# Side-chain replacements in a minibinder against the global nitrogen regulator

The target was the global nitrogen regulator of Synechococcus elongatus.

Target sequence: MLANENSLLTMFRELGSGKLPLQIEQFERGKTIFFPGDPAERVYLLVKGAVKLSRVYESGEEITVALLRENSVFGVLSLLTGQRSDRFYHAVAFTPVQLFSVPIEFMQKALIERPELANVMLQGLSSRILQTEMMIETLAHRDMGSRLVSFLLILCRDFGIPSPDGITIDLKLSHQAIAEAIGSTRVTVTRLLGDLRESKLIAIHKKRITVFNPVALSQQFS

Starting binder sequence: SSDANLRREQRFRARIVRLTAERFGEEVREASQAGRQDEADELLEPVLFIFAEDSEDAATVVRRAR

Co-folded model of the target and the binder:
């Protein structure tokens, strides 16, 4: 997603050096950063941790739209369009997080004055859009095994740490969190993960999943 | 129709794998360009192992990141 933590952090710190009201905010796991319908007054940079963006429907159902990695920018929906200032998404700390935040009007001005900032933000937004598009296609699969495999591969891309053993997804993932992301049940996810472990395609240690061979996993059929 | 769905899912997953290799290759390149060659080498070795056997496109992308 973001290619260079230092360039985004440096640019946000430069914006905050005496002229821009940059705030440092921290949230514990599970805390809401903003609710749908809240006024969209600030843009956020995720400095540490992971954030879940979701849509919440009147039924109470919640669909995960993105899992944001460090150095993601979010809360940007109105930033470039000049449209409504209400939040569309529920943003929740998926892990403990540290954020920088900036009022949207000052970010709009900064983008006009510093085109290089716009290029870095576009790179981050492109990667986020790519993840969301992949999640949409994942949810189009009817088979829950297929959804799980595609989801794990997406997480390998965005949270993966390669090692001699394969790719470890650097998130503590409960079976319930996975179920909520792919529209399944905890029981079904538990069974499917068990199947993948028996097939020697994954290991799970302290809630972190290691995918031994992502190419082999991608070829798994239901 | 179920064969068509299977091929679509397979192409989708292959694309995700390729994008994963591209992200890791970019990380190798960035570390190398920043002068952190030990980090770049440590990242590159497992990435080559992971991707070289099973996907020519992914392996080629990673090798070009060097």
């Amino acid at each position: 997603m973001l290619a260079n933590e230092n360039s985004l952090l440096t640019m946000f710190r430069e914006l905050g050096s005496g002229k821009l009201p940059l705030q440092i905010e921290q949230f514990e796991r599970g805390k809401t950063i903003f609710f749908p319908g809240d006024p969209a007054e600030r843009v956020y940079l995720l400095v540490k941790g992971a954030v879940k963006l979701s849509r919440v429907y009147e039924s109470g159902e919640e669909i995960t739209v993105a899992l944001l990695r460090e150095n993601s920018v979010f809360g940007v929906l109105s930033l470039l369009t000049g449209q409504r200032s209400d939040r569309f998404y529920h943003a929740v700390a998926f892990t403990p997080v540290q954020l920088f935040s900036v009022p949207i009007e000052f970010m709009q001005k900064a983008l006009i004055e510093r085109p290089e900032l716009a290029n870095v933000m576009l790179q981050g937004l492109s990667s986020r859009i790519l993840q969301t598009e992949m999640m949409i296609e994942t949810l189009a699969h009817r088979d829950m095994g297929s959804r799980l495999v595609s989801f794990l591969l997406i997480l390998c891309r965005d949270f993966g740490i390669p090692s001699p053993d394969g790719i470890t997804i650097d998130l503590k993932l409960s079976h319930q969190a996975i179920a909520e992301a792919i529209g399944s049940t905890r029981v079904t996810v538990t069974r499917l993960l068990g199947d993948l472990r028996e097939s020697k395609l994954i290991a799970i240690h302290k809630k972190r999943i290691t995918v031994f061979n992502p190419v082999a996993l991608s070829q798994q059929f239901s | 129709s179920s064969d068509a769905n299977l091929r679509r899912e397979q192409r989708f997953r292959a694309r995700i794998v390729r994008l994963t290799a591209e992200r890791f290759g970019e990380e190798v390149r960035e570390a190398s360009q920043a002068g952190r060659q030990d980090e770049a080498d440590e990242l590159l070795e497992p990435v080559l192992f992971i991707f070289a056997e099973d996907s020519e496109d992914a392996a080629t992308v990673v090798r070009r990141a060097r």

All structures and binding effects described here were predicted by computation, and none was measured experimentally.

## 1. Binder positions 9, 12, 27 and 46

The first variant combined E to P at position 9, F to H at position 12, E to R at position 27 and P to I at position 46. In the binder's first helix, E9 had touched target H141 and hydrogen-bonded to S146, F12 had lain against target M134, E137 and H141, and E27 had lacked a steady partner. In the second helix, P46 had rested on the target's P162–P164 loop.

Predicted affinity was higher, and this became the working design. H12 hydrogen-bonded to target T138 and the M134 backbone, R27 reached the target's G160 backbone, I46 met target P162, G166 and I167, and P9 kept target H141. The new hydrogen bonds may have helped, but no replacement was tested alone.

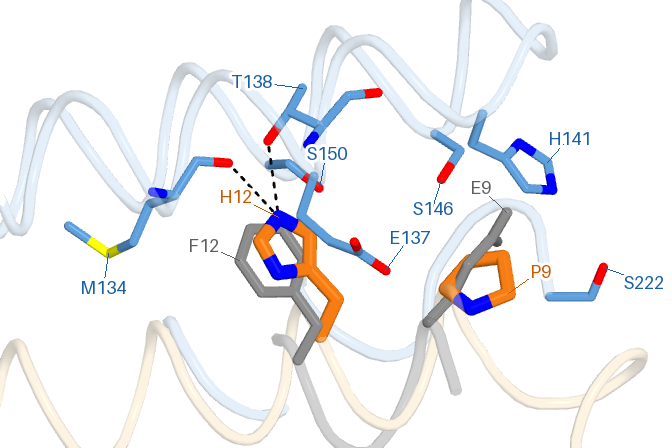
F to H at position 12 and E to P at position 9 near target M134, T138 and H141, with old side chains gray, new ones orange and target residues blue. These views use one predicted model apiece and draw its polar contacts as dashes; the text goes by what most predictions agree on, which may be fewer bonds.

## 2. Binder positions 54 and 57

D to Y at position 54 was paired with D to Y at position 57. D54, in a loop, had grazed target V215, while D57, in the third helix, had made no lasting contact.

Predicted affinity fell sharply, and the pair was discarded. The binder could not be placed reliably on the target, so contacts offered no explanation.

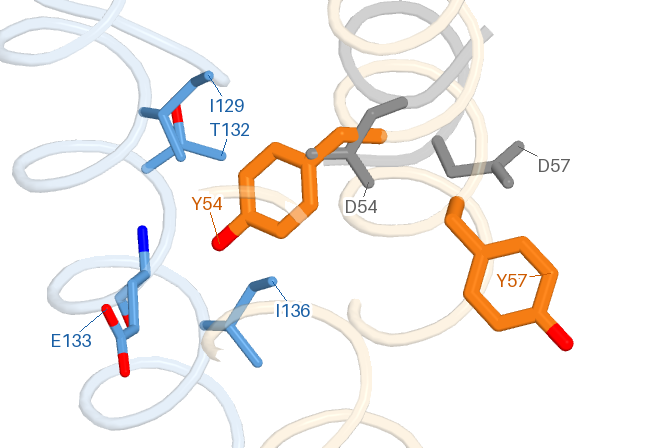
D to Y at positions 54 and 57, with the old binder superimposed on the new pose and target I129, T132, E133 and I136 drawn.

## 3. Binder position 13

The sole replacement was R to L at position 13. This first-helix arginine had lain against target V149, S150, L153 and S218, hydrogen-bonding to S146 and the backbones of S218 and Q220.

The variant had lower predicted affinity, so arginine stayed. Leucine preserved the packing but made none of the hydrogen bonds. A bulky nonpolar group may have covered polar target atoms without offering them a partner.

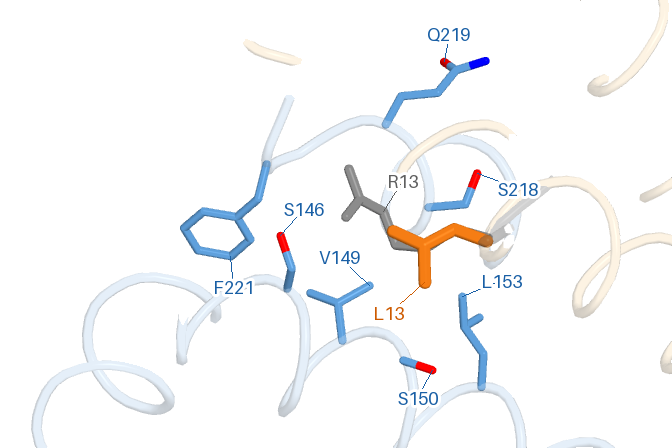
R to L at position 13, among target S146, V149, S150, L153 and S218.

## 4. Binder positions 9 and 12

This variant carried P to T at position 9 and H to L at position 12. P9 had touched target H141; H12 had contacted target M134 and E137, with hydrogen bonds to M134 and T138.

Predicted affinity was lower, and neither was kept. T9 added a hydrogen bond to target H141, but L12 retained only target E137, and binder R8 lost its salt bridge to that residue. Leucine may have suited this partly polar patch poorly, although its effect was not isolated.

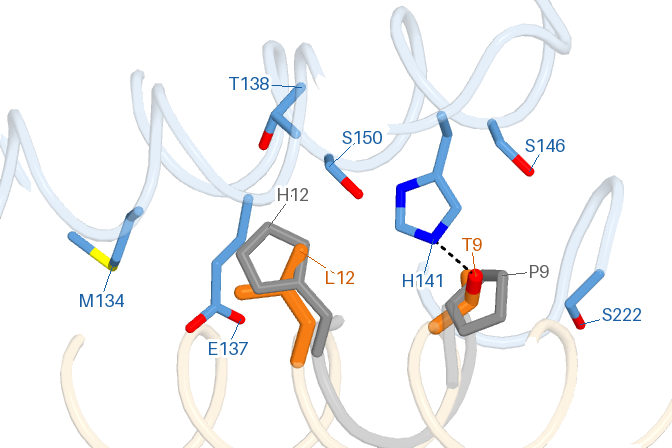
H to L at position 12 and P to T at position 9, beside target M134, E137, T138 and H141.

## 5. Binder positions 7 and 52

Two loop residues changed, R to S at position 7 and A to R at position 52. Neither had engaged the target consistently.

A slightly higher predicted affinity made this the working design. S7 only brushed target S222, and R52 found no stable partner, leaving the small gain unexplained.

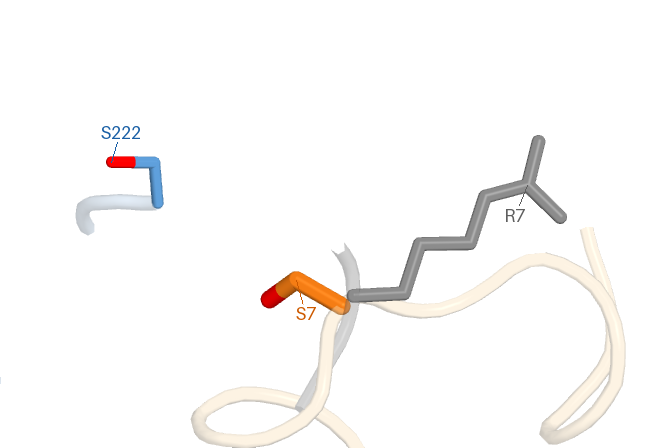
R to S at position 7, near target S222.

## 6. Binder positions 10, 13, 49 and 53

The replacements were Q to T at position 10, R to H at position 13, F to E at position 49 and E to F at position 53. Q10 had skimmed the target's C-terminal tail, and R13 had linked that tail to target S146. F49 and E53 had touched target N213 and V215, respectively.

Predicted affinity came out lower, and the variant was set aside. T10 engaged target S222 and H13 hydrogen-bonded to target S146, S150 and S218, but positions 49 and 53 lost their partners. Those losses, or the different shape of histidine, could have outweighed the new bonds.

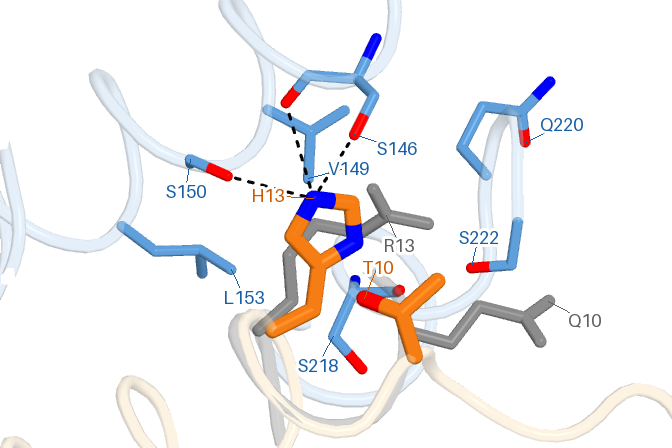
R to H at position 13 and Q to T at position 10, with target S146, S150, S218 and S222.

## 7. Binder position 13

R to G at position 13 removed the side chain that had stretched between target S146, L153 and the tail.

Predicted affinity was about the same, and the working design kept arginine. Glycine made only faint contacts, but binder P9 gained target S146 and F221, and binder Q10 hydrogen-bonded to the target's Q219 backbone. These neighbours may have compensated. Despite its many contacts, arginine appeared dispensable, and a vacancy was tolerated better than leucine.

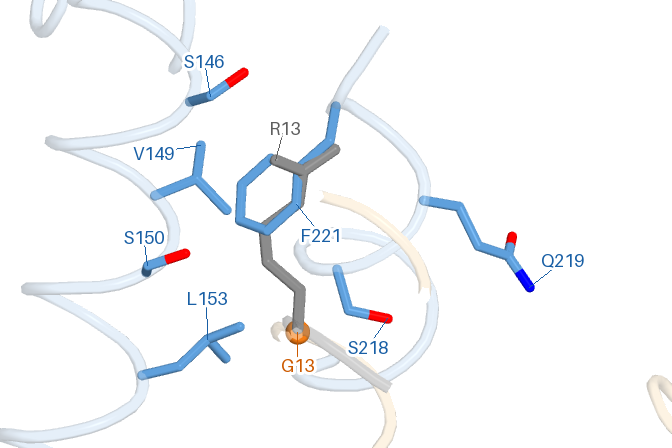
R to G at position 13, with target S146, L153, S218 and F221.

## 8. Binder position 30

E to A at position 30 shortened a first-helix residue that had no persistent target contact in the working design.

Predicted affinity was essentially unchanged, and the replacement was not adopted. A30 lay at the edge of contact with target L2 and E5, consistent with a peripheral position.

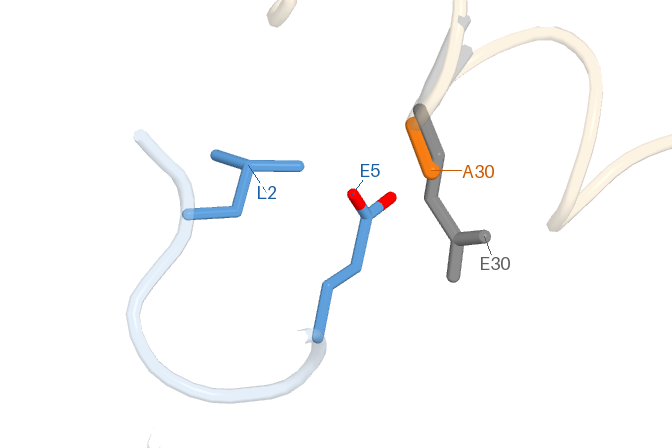
E to A at position 30, near target L2 and E5.

## 9. Binder positions 12, 13, 49 and 53

This variant joined H to Q at position 12, R to P at position 13, F to H at position 49 and E to A at position 53. H12 had bonded to target M134 and T138, and R13 to target S146 and the tail; F49 and E53 had met target N213 and V215.

The result was lower predicted affinity, and the working design stood. The binder shifted on the target. Q12 hydrogen-bonded to target M134, T138, H141 and S150, but P13 touched only target S218, and positions 49 and 53 disengaged. Proline, which lacks a backbone amide hydrogen, may have disturbed the helix here.

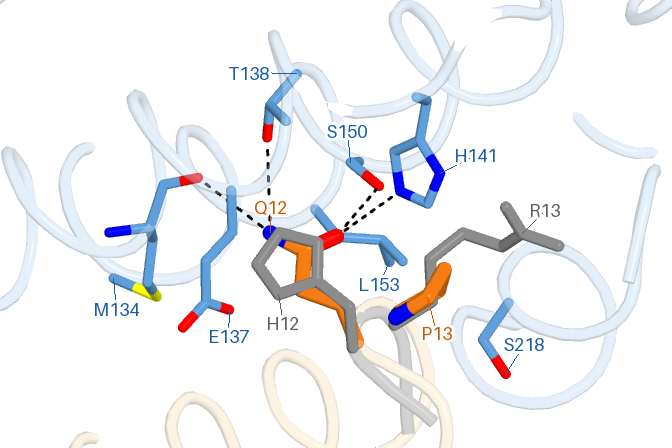
R to P at position 13 and H to Q at position 12, with target M134, T138, H141, S150 and S218.

## 10. Binder position 16

I to Y at position 16 enlarged a first-helix residue seated among target M134, S150, L153 and I154.

Predicted affinity dropped, so isoleucine remained. Tyrosine kept those neighbours and hydrogen-bonded to target E137 and the M134 backbone, but binder H12 lost its hold on target M134. The ring probably crowded this largely nonpolar site, gaining bonds at a neighbour's expense.

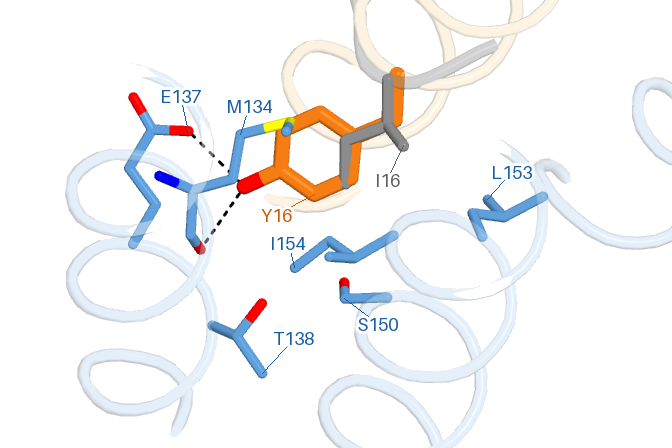
I to Y at position 16, among target M134, E137, S150, L153 and I154.

## 11. Binder position 12

H to N at position 12 replaced the ring that had rested on target M134 and E137 and bonded to T138.

Little changed in predicted affinity, and histidine was retained. Asparagine made only glancing contact with those residues and target S150. A smaller polar side chain seemed sufficient, suggesting that histidine's particular hydrogen bonds were not essential.

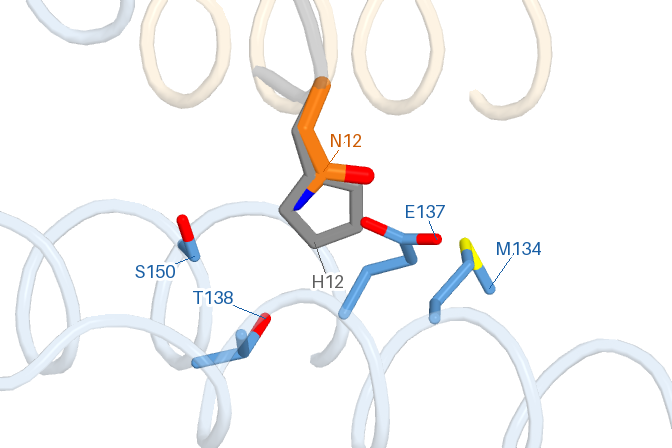
H to N at position 12, beside target M134, E137, T138 and S150.

## 12. Binder positions 12 and 49

H to F at position 12, a return to the starting residue, accompanied F to P at position 49. H12 had hydrogen-bonded to target M134 and T138, and F49 had leaned on target N213.

Predicted affinity was slightly lower, and the pair was dropped. F12 touched target M134, E137, T138 and H141 without hydrogen bonds. P49 had no steady partner, and binder E42 and L43 lost target P162. Either reduced polarity at position 12 or proline in the second helix could have been responsible.

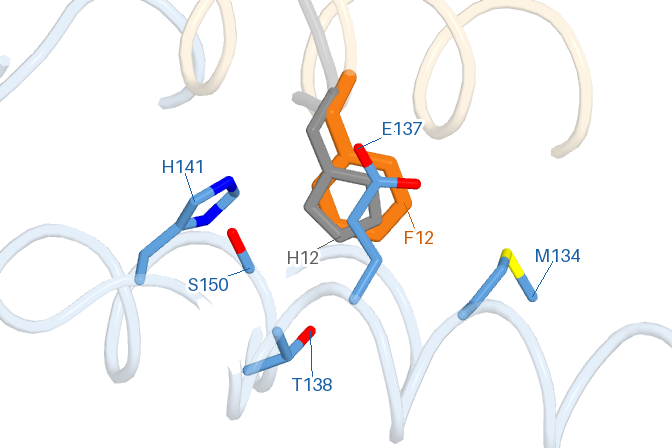
H to F at position 12, beside target M134, E137, T138 and H141.

## 13. Binder positions 8, 16, 24 and 49

The variant comprised R to H at position 8, I to A at position 16, F to Y at position 24 and F to T at position 49. R8 had grazed target E137, I16 had filled the site between target M134 and L153, F24 had covered target G160 and I167, and F49 had touched target N213.

Predicted affinity was far lower, and nothing was carried forward. H8 hydrogen-bonded to target E137 and Y24 to the target's G160 backbone, which binder R27 released. A16 and T49 made only marginal contacts. Lost nonpolar packing at position 16 was a plausible contributor, though not an isolated one.

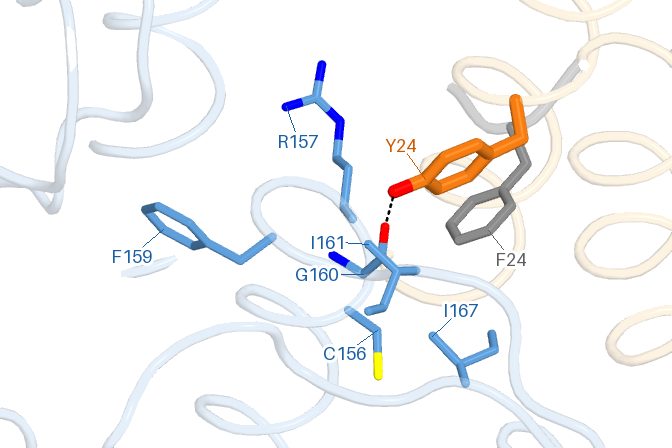
F to Y at position 24, with target C156, R157, G160 and I167.

## 14. Binder positions 16, 19, 24 and 42

I to Y at position 16 came with L to Y at position 19, F to V at position 24 and E to W at position 42. I16 and L19 had shared target M134, with L19 also reaching target L130. F24 had met target G160 and I167, and E42 target P162.

A far lower predicted affinity left the working design in place. No dependable bound arrangement emerged. Tyrosine at position 16 had already been unfavourable alone, but the larger loss could not be assigned.

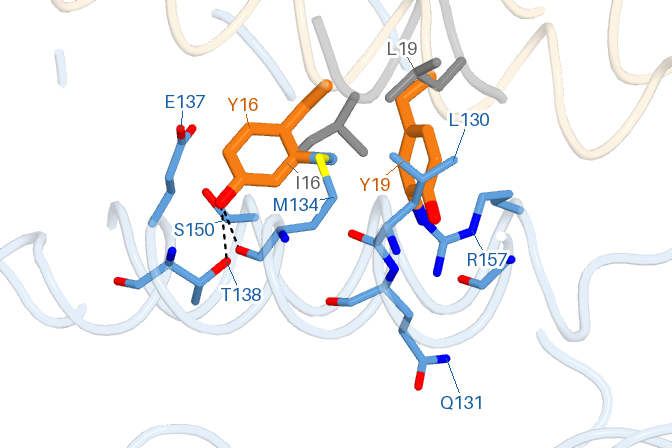
I to Y at position 16 and L to Y at position 19, with target L130, M134, E137 and R157.

## 15. Binder positions 10, 16, 27 and 46

The changes were Q to Y at position 10, I to M at position 16, R to F at position 27 and I to G at position 46. Q10 had brushed the target's tail, I16 had sat between target M134 and L153, R27 had bonded to target G160, and I46 had touched target G166 and I167.

This combination lowered predicted affinity and was not kept. Y10 met target Q219, M16 retained isoleucine's partners, and F27 rested on target P162. G46 lost contact, and binder H12 lost its hydrogen bonds. Glycine may have cost both packing and helix stability, though the other replacements could also have mattered.

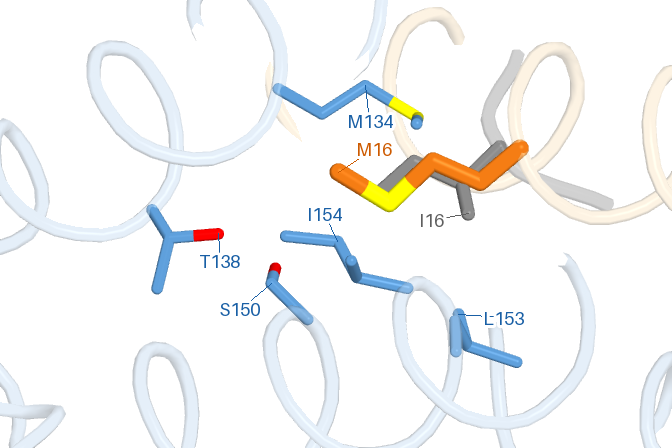
I to M at position 16, among target M134, S150, L153 and I154.

## 16. Binder position 15

R to L at position 15 altered a first-helix residue that had only skirted target L130, E133 and M134.

Predicted affinity held roughly level, and arginine stayed. Leucine made no sustained contact, suggesting that the interface depended little on this side chain.

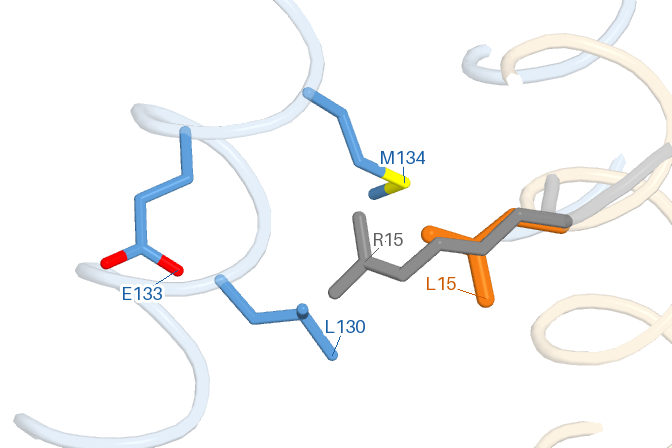
R to L at position 15, near target L130, E133 and M134.

## 17. Binder positions 24 and 42

F to L at position 24 was combined with E to W at position 42. F24 had lain over target G160 and I167, and E42, in the second helix, against target P162.

Predicted affinity declined, and both were rejected. L24 touched target P162 and W42 target P164, while binder V17, I46 and F49 lost target P214, I167 and N213, respectively. The pair may have loosened the fit around the target's strands and loop.

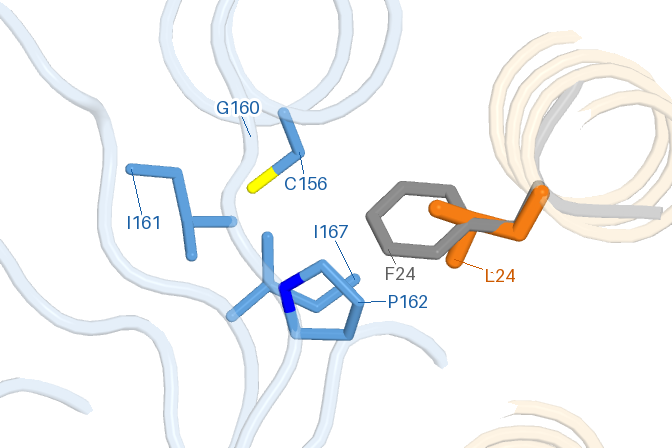
F to L at position 24, with target G160, P162 and I167.

## 18. Binder position 31

A to L at position 31 enlarged a first-helix residue with no regular target partner.

Predicted affinity rose, and the variant became the working design. L31 also stayed off the target, but binder I46 moved onto target P162, S163 and P164 and away from I167. Leucine may have acted indirectly through the binder's own packing; the contacts did not establish a cause.

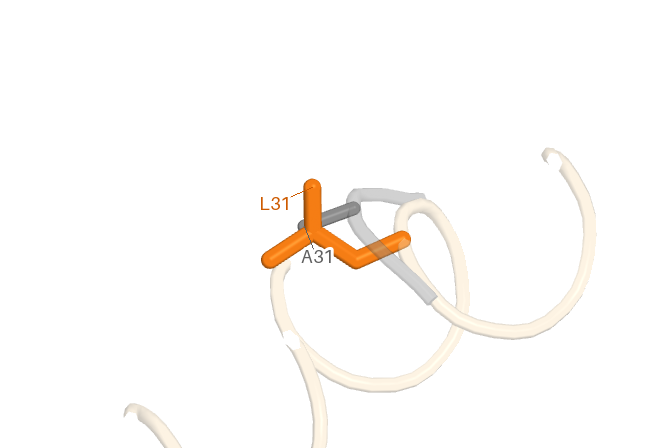
A to L at position 31, with no target residue near enough to be drawn.

## The resulting design and the target's preferences

Variant 18 was the best overall, with far higher predicted affinity than the start. It carried the replacements of variants 1, 5 and 18, which gave the binder S7, P9, H12, R27, L31, I46 and R52.

Final binder sequence: SSDANLSRPQRHRARIVRLTAERFGERVRELSQAGRQDEADELLEIVLFIFREDSEDAATVVRRAR

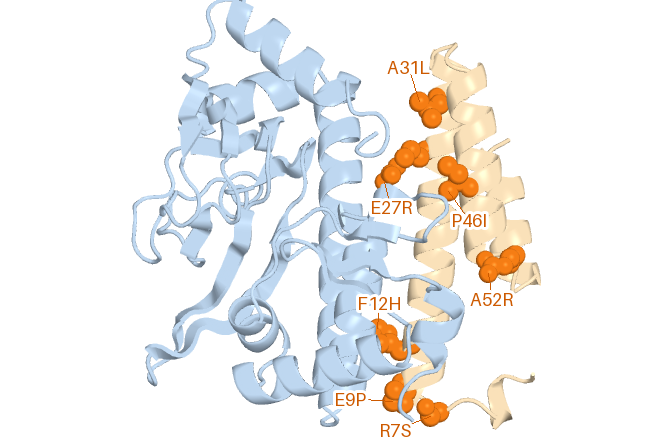
The whole final complex, with the target pale blue, the binder pale orange and side chains that differ from the start as orange spheres.

In the confidently modelled final interface, the binder's first helix ran along the target's helices through positions 9, 12, 13, 16, 19 and 20. The predictions favoured a medium-sized nonpolar side chain, isoleucine, at position 16 against target M134, L153 and I154; every variant that changed it had lower predicted affinity. At position 12 they accepted polar histidine or asparagine near target T138. At position 13 they accepted arginine or glycine and disfavoured leucine.

A second patch gathered binder F24, L43, I46, V47 and I50 around target P162, with binder R27 bonding to the target's G160 backbone and binder V17, I50 and F51 meeting target P214. Here the predictions favoured keeping phenylalanine at position 24, a hydrogen-bond donor at 27 and nonpolar bulk at 46, although that evidence came from combined replacements. Leucine at position 31 was favoured on its own, despite lying outside the interface.

The predictions argued against tyrosine at position 16, paired tyrosines at 54 and 57 and, less directly, proline at 13 or 49. They generally did not reward new hydrogen bonds that came with a loss of existing packing.